The site on this UspA domain-containing protein posed a mixed chemical problem: a binder had to satisfy the backbone hydrogen-bonding groups of an exposed strand, cover the nonpolar surface beside it, and accommodate charged residues around the rim. All structures and effects described here were predicted, and none rests on a binding measurement.

Target sequence: MKSLVVAIEFPIKRRELVDIAKKMAVEFKAKLHIVHSESVDSYIQHIVVEDNLQLTDEIMQQYKENFKKQLNDLQDELSADKIEAECILIEGPSVDGILKIAKEVEAEMIIIGSHEHGKFYHLIFGSTHNLLIKKSTIPILIIPPHIKE

Starting 67-residue minibinder: SKEEIKRLIKMAISFLLNELEEPDDGAKIEITLEIVKNDDNLLIELVAEVESKDKLPAFVYFPLKKN

Co-folded model of the target and the binder:
């Protein structure tokens, strides 16, 4: 059984990466290890500041429970499609967590989406992508948004 | 290894072909592959394009460092 690590964003509204991962799991008979591409704490802090809210332990926990629910819903969907998968909420820095999981499951590849697209030499990635590229010992597949006109 | 790279390219090409929308009759499908080596990794860029501007890029970073 091959293993793939898939790093998705919060909230899970970009179905394209999930749909790609499902197809790859079927075609290559791979188990999916679905994680998030950004630190949960950093993402929550960003939202709270943008909404002019004070970050409290209660607010932090409320958002974390919402993220857990989203991952559980995804797990149920994948199970209904008979895809072997585990969806994991990483405590702490997401890059280190992604790499730890990839080593533990002997993943063949890390799959992560991108918000930006561009030409070969001008692609600009966020800090998560750059850290993964710098630290990873396994291949990374980066999937930019589908370009339609 | 070369075999790992070949396998990854096959996976990426298969993914791109599966994600393309059904083209019109007579439409051209172009797949461009570029491979660039830098200090720490081999960058593989794959782009699938249908004449009607349906364009799907993918990038594979293959690490060259071995642990």
């Amino acid at each position: 059984m091959k293993s793939l690590v898939v790093a998705i964003e919060f909230p899970i509204k970009r179905r394209e990466l999930v749909d790609i991962a499902k197809k790859m799991a079927v075609e290559f008979k791979a188990k999916l290890h679905i994680v998030h591409s950004e630190s949960v704490d950093s993402y929550i802090q960003h939202i709270v500041v943008e909404d002019n809210l004070q970050l409290t332990d209660e607010i932090m926990q409320q958002y974390k429970e919402n993220f857990k629910k989203q991952l559980n819903d995804l797990q149920d969907e994948l199970s209904a499609d008979k895809i072997e998968a585990e969806c994991i909420l990483i405590e702490g820095p997401s890059v280190d967590g992604i790499l730890k999981i990839a080593k533990e499951v002997e993943a063949e590849m890390i799959i992560i989406g991108s918000h930006e697209h561009g030409k070969f030499y001008h692609l600009i990635f966020g800090s998560t992508h750059n850290l993964l590229i710098k630290k990873s010992t396994i291949p990374i597949l980066i999937i930019p948004p589908h370009i339609k006109e | 290894s070369k075999e790992e790279i070949k396998r990854l390219i096959k996976m990426a090409i298969s993914f791109l072909l599966n994600e393309l929308e059904e083209p019109d009759d007579g439409a051209k499908i172009e797949i461009t592959l570029e491979i660039v080596k830098n200090d720490d990794n081999l960058l593989i860029e794959l782009v699938a394009e249908v004449e009607s501007k349906d364009k799907l890029p993918a990038f594979v970073y293959f690490p060259l460092k071995k642990n």

The binder's first helix lay against target I20, E27, F28 and M109, and its third strand ran along target residues 137 to 147. Each design was made from and compared with the reference, the best sequence so far, which was initially the starting one. Residues belong to the binder unless marked as the target's.

## Design 1

E45Y left predicted binding essentially unchanged. In the second strand, E45 had rested against target F120, whereas tyrosine found no steady partner, and L8 also lost contact with target M109. Neither contact appeared decisive, and the mutation was not kept.

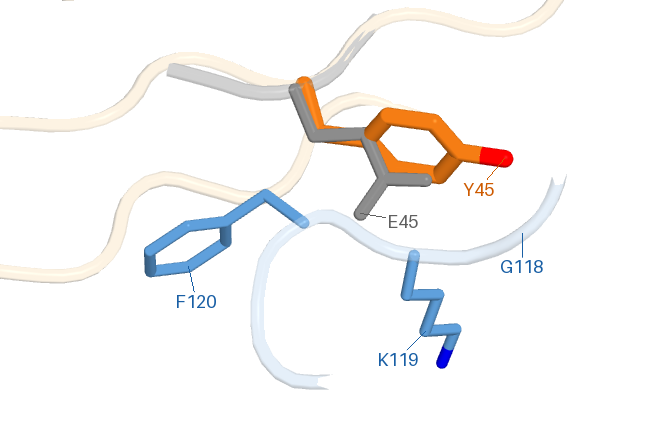
E45Y near target K119 and F120, with the old side chain gray, the new one orange and target residues blue. Only one of the repeated predictions is pictured each time, with dashes for its possible hydrogen bonds; the text counts only contacts that most of the models share.

## Design 2

R7M, M11S and E34R together ranked lower. On the helix, R7 had formed a salt bridge with target E108 and M11 had covered target F28 and M109, while E34 in the first strand had no steady contact. The variant could not be placed reliably. Lost charge pairing and nonpolar bulk were plausible causes, but were not separated.

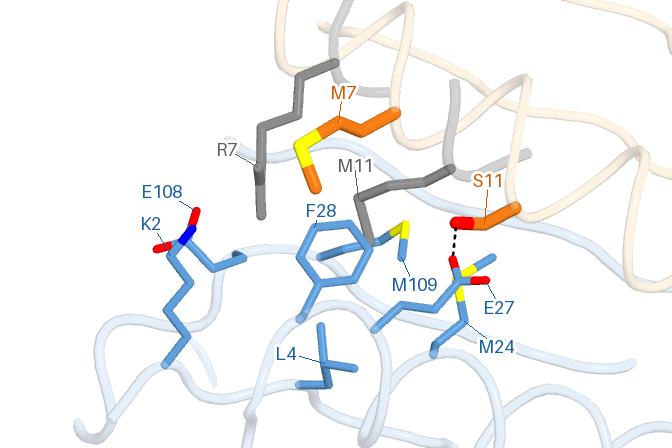
R7M and M11S beside target F28, E108 and M109.

## Design 3

Y61G reduced predicted binding. This third-strand tyrosine had nestled among target F125, I133 and I142 while its backbone hydrogen-bonded to target I140. No dependable complex emerged with glycine, which probably both emptied that nonpolar patch and loosened the strand.

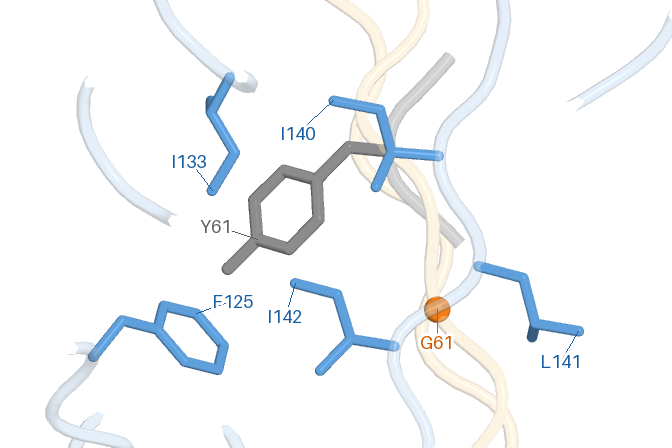
Y61G overlaid on the reference pose, with target F125, I133, I140 and I142.

## Design 4

With E21D, predicted affinity was about the same, and the reference stood. The shorter loop side chain gave up the salt bridge to target K148, suggesting that this charge pair contributed little. L8 again lost contact with target M109.

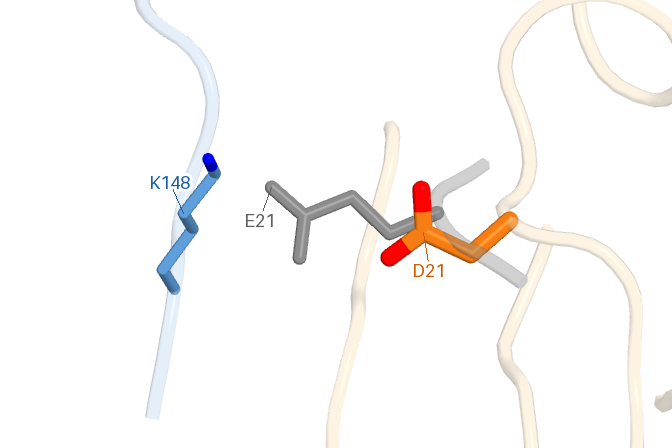
E21D near target K148.

## Design 5

S14Y was less likely to bind, by the model. The helix serine had hydrogen-bonded to target E27. A bulky ring may not have fitted there, although the variant's placement was too uncertain to show this.

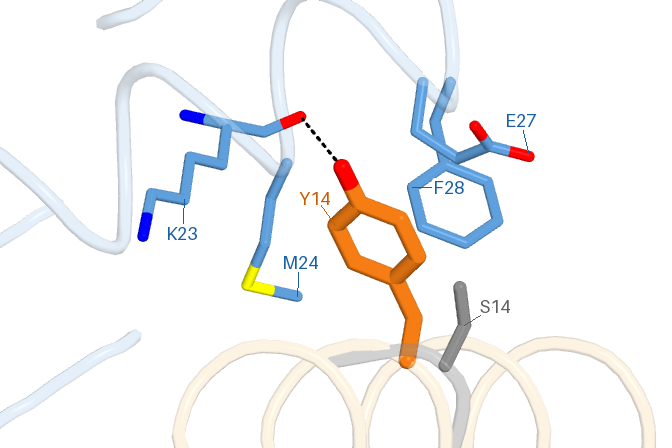
S14Y beside target K23, M24, E27 and F28.

## Design 6

The combination of L43Y, D54F and K55I was inferior by the score. In the third strand, D54 had hydrogen-bonded to target H146 and K55 had paired with the backbone of target I147; second-strand L43 had no steady contact. Phenylalanine cannot reproduce aspartate's side-chain hydrogen bonding, but without a reliable complex the cause remained open.

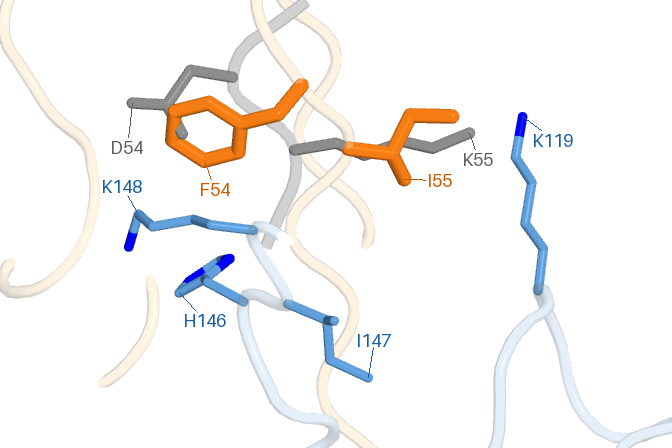
D54F and K55I near target H146, I147 and K148.

## Design 7

E45N, V60E and P63N lowered predicted affinity. E45 had touched target F120, V60 had grazed target P139, I140 and L141, and P63 had fitted against target T137, I138 and P139. The binding mode became uncertain, perhaps because charged and polar groups now faced a largely nonpolar stretch.

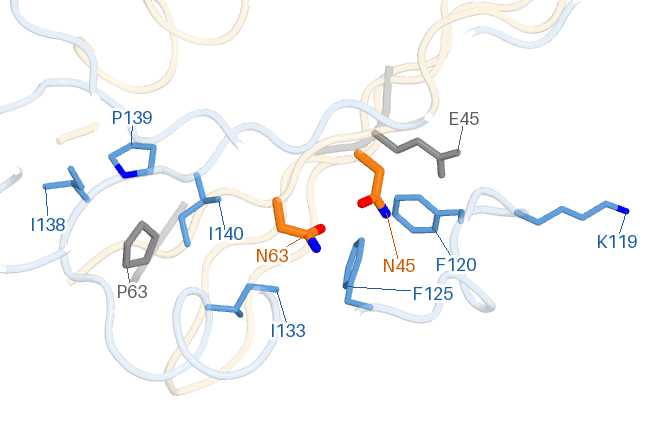
E45N and P63N overlaid on the reference pose, with target F120, I138 and P139.

## Design 8

K53I, F59M and Y61V ranked lower as a set. K53 had only brushed the target's tail, but F59 had contacted target F120, L123 and P144, close to the patch under Y61. Removing both rings from the third strand may have cost too much nonpolar coverage; no trustworthy arrangement was found.

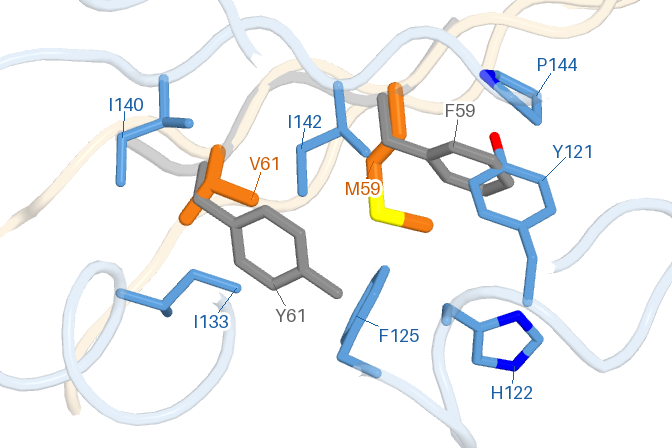
F59M and Y61V near target F125, I133, I142 and P144.

## Design 9

Predicted binding was reduced by K53R, L56M and F59E. These third-strand mutations altered the marginal K53, the leucine against target H146 and the ring against target F120, L123 and P144. A carboxylate on that nonpolar surface was a possible liability, but the new contacts could not be established.

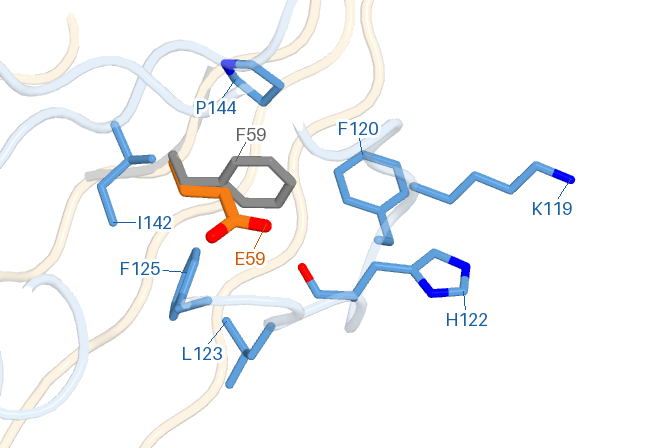
F59E among target F120, L123, I142 and P144.

## Design 10

K55F, F59V and P63M made binding less likely, by the model. The original third-strand residues had all met the target, K55 and F59 through backbone pairing with target I147 and I142 as well as packing, and P63 at target T137 to P139. No clear binding geometry remained to implicate any one mutation. The starting sequence was still the reference.

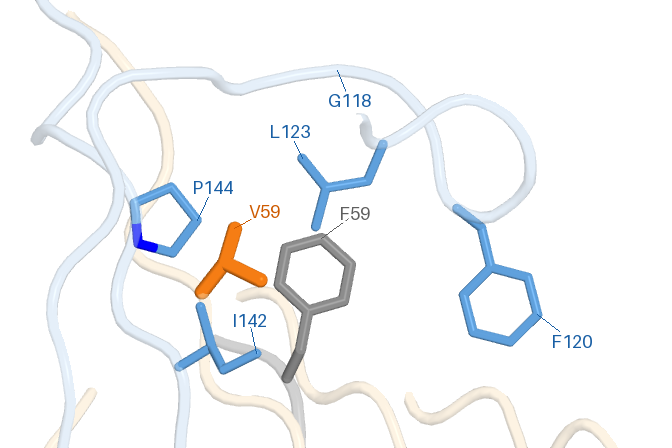
F59V overlaid on the reference pose, with target F120, L123 and P144.

## Design 11

V60I improved predicted binding and was carried forward. Like valine, isoleucine only skimmed target P139, I140 and L141. Elsewhere, E19 lost contact with target I20, and K55 lost its backbone bond to target I147. The contacts did not explain the gain, though a larger β-branched side chain may have suited the strand.

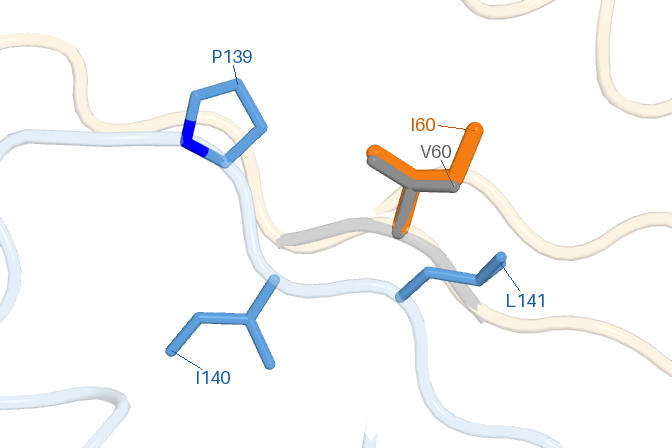
V60I beside target P139, I140 and L141.

## Design 12

With L8K, P57Q and F59I, predicted affinity was far higher, and this design became the reference. On the helix, K8 kept leucine's contacts with target M109 and P139 and added a salt bridge to target E108, as suits a hydrocarbon chain with a charged tip. In the third strand, Q57 still touched target P144 and gained a hydrogen bond to the backbone of target G118.

I59 retained backbone pairing with target I142 but gave up the ring's contacts with target L123 and P144. R7 and M11 also settled against target E108, and M11 reached target L4. The new polar bonds plausibly helped, but no mutation was tested alone.

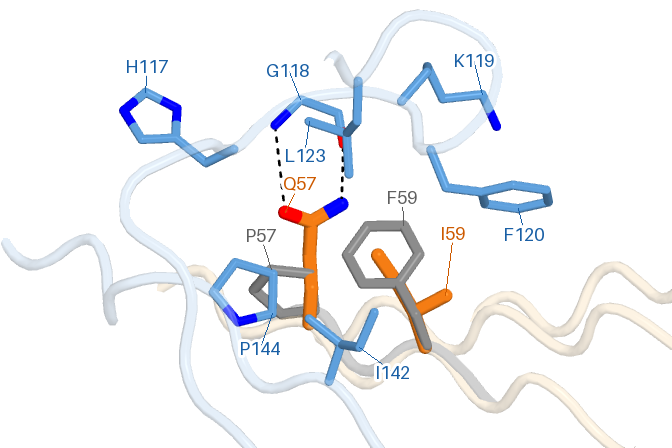
P57Q and F59I near target G118, I142 and P144.

## Design 13

A12L ranked far lower. The helix alanine had no steady target contact, whereas leucine reached target M1 and M109, and the binder shifted. F15 gained contact with target K23 and M24, but R7 lost its salt bridge to target E108 and K8 left target M109. The added bulk appeared to displace the helix.

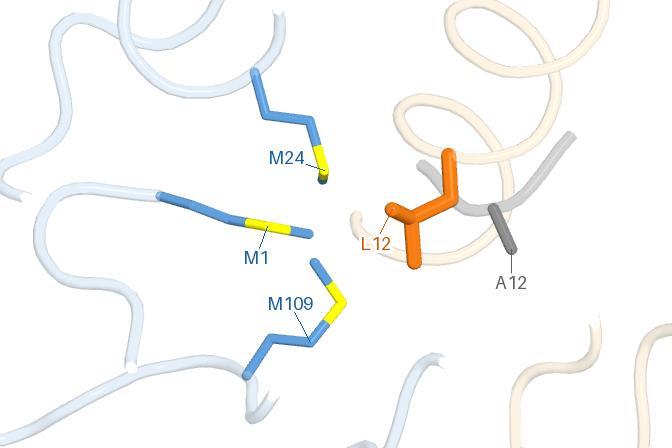
A12L with the binders superimposed, near target M1, M24 and M109.

## Design 14

A58N sharply reduced predicted binding. This third-strand alanine had only lightly touched target L141 and I142. The asparagine variant had no well-defined position on the target, possibly because a larger, polar group could not be accommodated beside the paired strands.

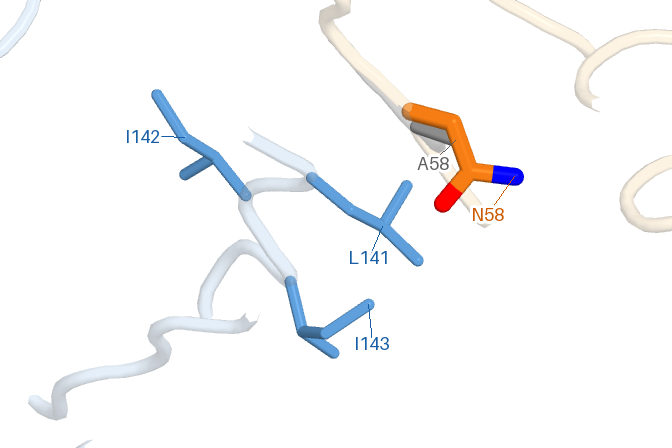
A58N beside target L141, I142 and I143.

## Design 15

L16I was far inferior by the score. Neither side chain made steady target contact, yet the binder moved: R7 and K8 lost packing against target E108, K8 left target M109, and R7 approached the like-charged target K2, although F15 gained target K23 and M24. The effect was presumably indirect, with β-branching disturbing the helix or its packing within the binder.

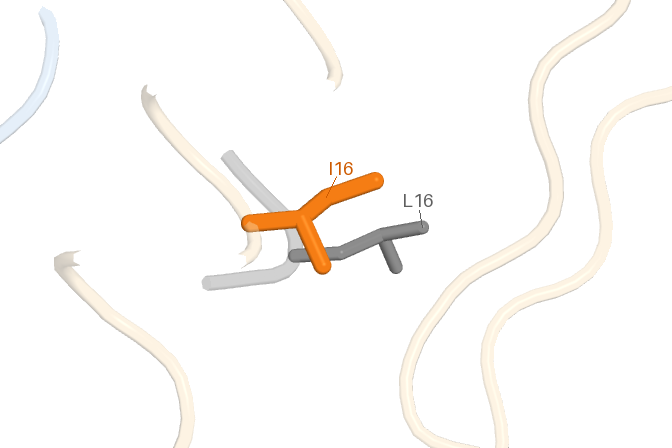
L16I with the binders superimposed and no target residue close enough to draw.

## Design 16

F15K gave a much lower predicted affinity. Lysine still reached target I20 and I143 from the helix, but brought a charge where an aromatic ring had met nonpolar side chains, probably at a desolvation cost. M11 also lost target E108 and M109, and R7 lost packing against target E108 and neared target K2.

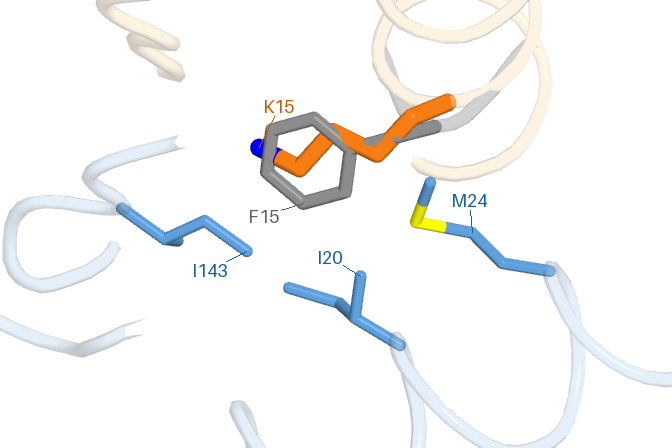
F15K among target I20, M24 and I143.

## Design 17

L56Q was far less likely to bind, by the model. Glutamine preserved the third-strand contact with target H146, so local contacts offered no explanation. On the helix, new contacts formed with target M24 and the backbone of target E108, but R7, K8 and M11 lost packing against target E108, M109 and L4, respectively.

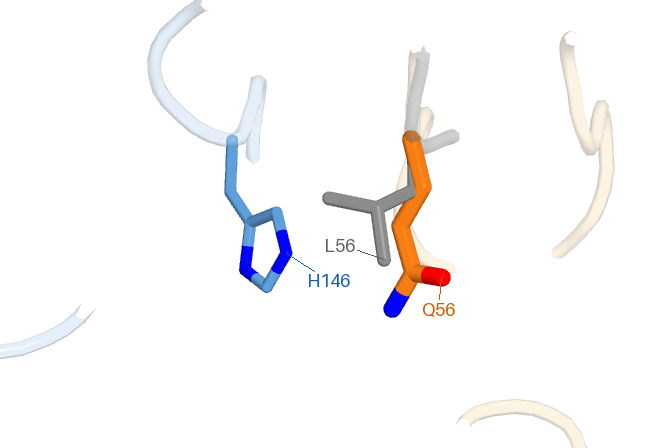
L56Q beside target H146.

## Design 18

M11Y, P23I and I60L together ranked far lower. Y11 kept target F28 and M109 but lost methionine's reach to target L4, M24 and E108, and R7 neared target K2. Loop position 23 still had no steady contact, while L60 gained packing against target L141. A rigid ring may have fitted less well than flexible methionine, although the other mutations could also have been responsible.

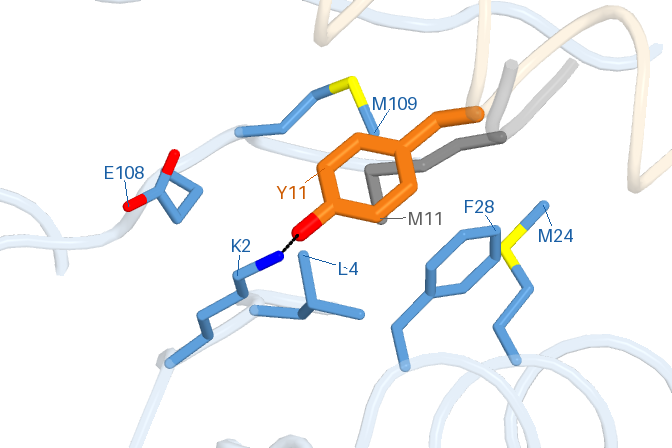
M11Y among target L4, M24, F28, E108 and M109.

## Final design and target preferences

Design 12 was the best overall and ranked far higher than the start, carrying L8K, P57Q, F59I and V60I in a confidently predicted interface.

Final sequence: SKEEIKRKIKMAISFLLNELEEPDDGAKIEITLEIVKNDDNLLIELVAEVESKDKLQAIIYFPLKKN

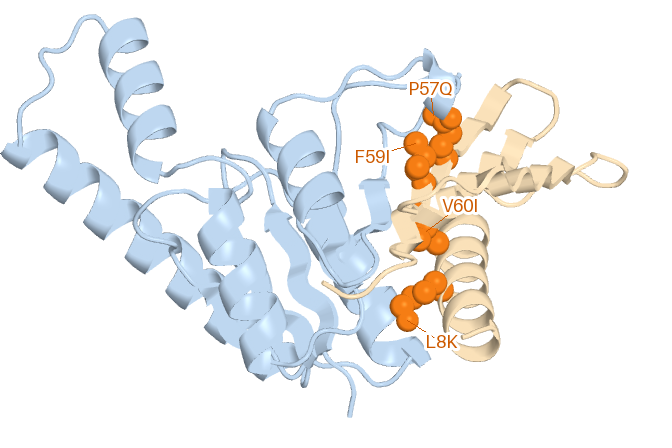
The final complex, with the target pale blue, the binder pale orange and side chains that differ from the start as orange spheres.

The predictions favored a strand that paired with the target backbone through K53, K55, I59 and Y61. Along it they preferred nonpolar leucine at 56, small alanine at 58, isoleucine at 60 and tyrosine at 61 over target F125, I133 and I142. The best design also had a hydrogen-bonding glutamine at 57 and needed no ring at 59.

On the helix, they favored positive side chains at 7 and 8 beside target E108, flexible methionine at 11, small polar serine at 14 facing target E27, and phenylalanine at 15 on target I20 and I143, though positions 7, 8 and 11 were changed only in combinations. They disfavored added bulk at 12 or 14, lysine at 15, isoleucine at 16, polar amides at 56 or 58, and glycine at 61.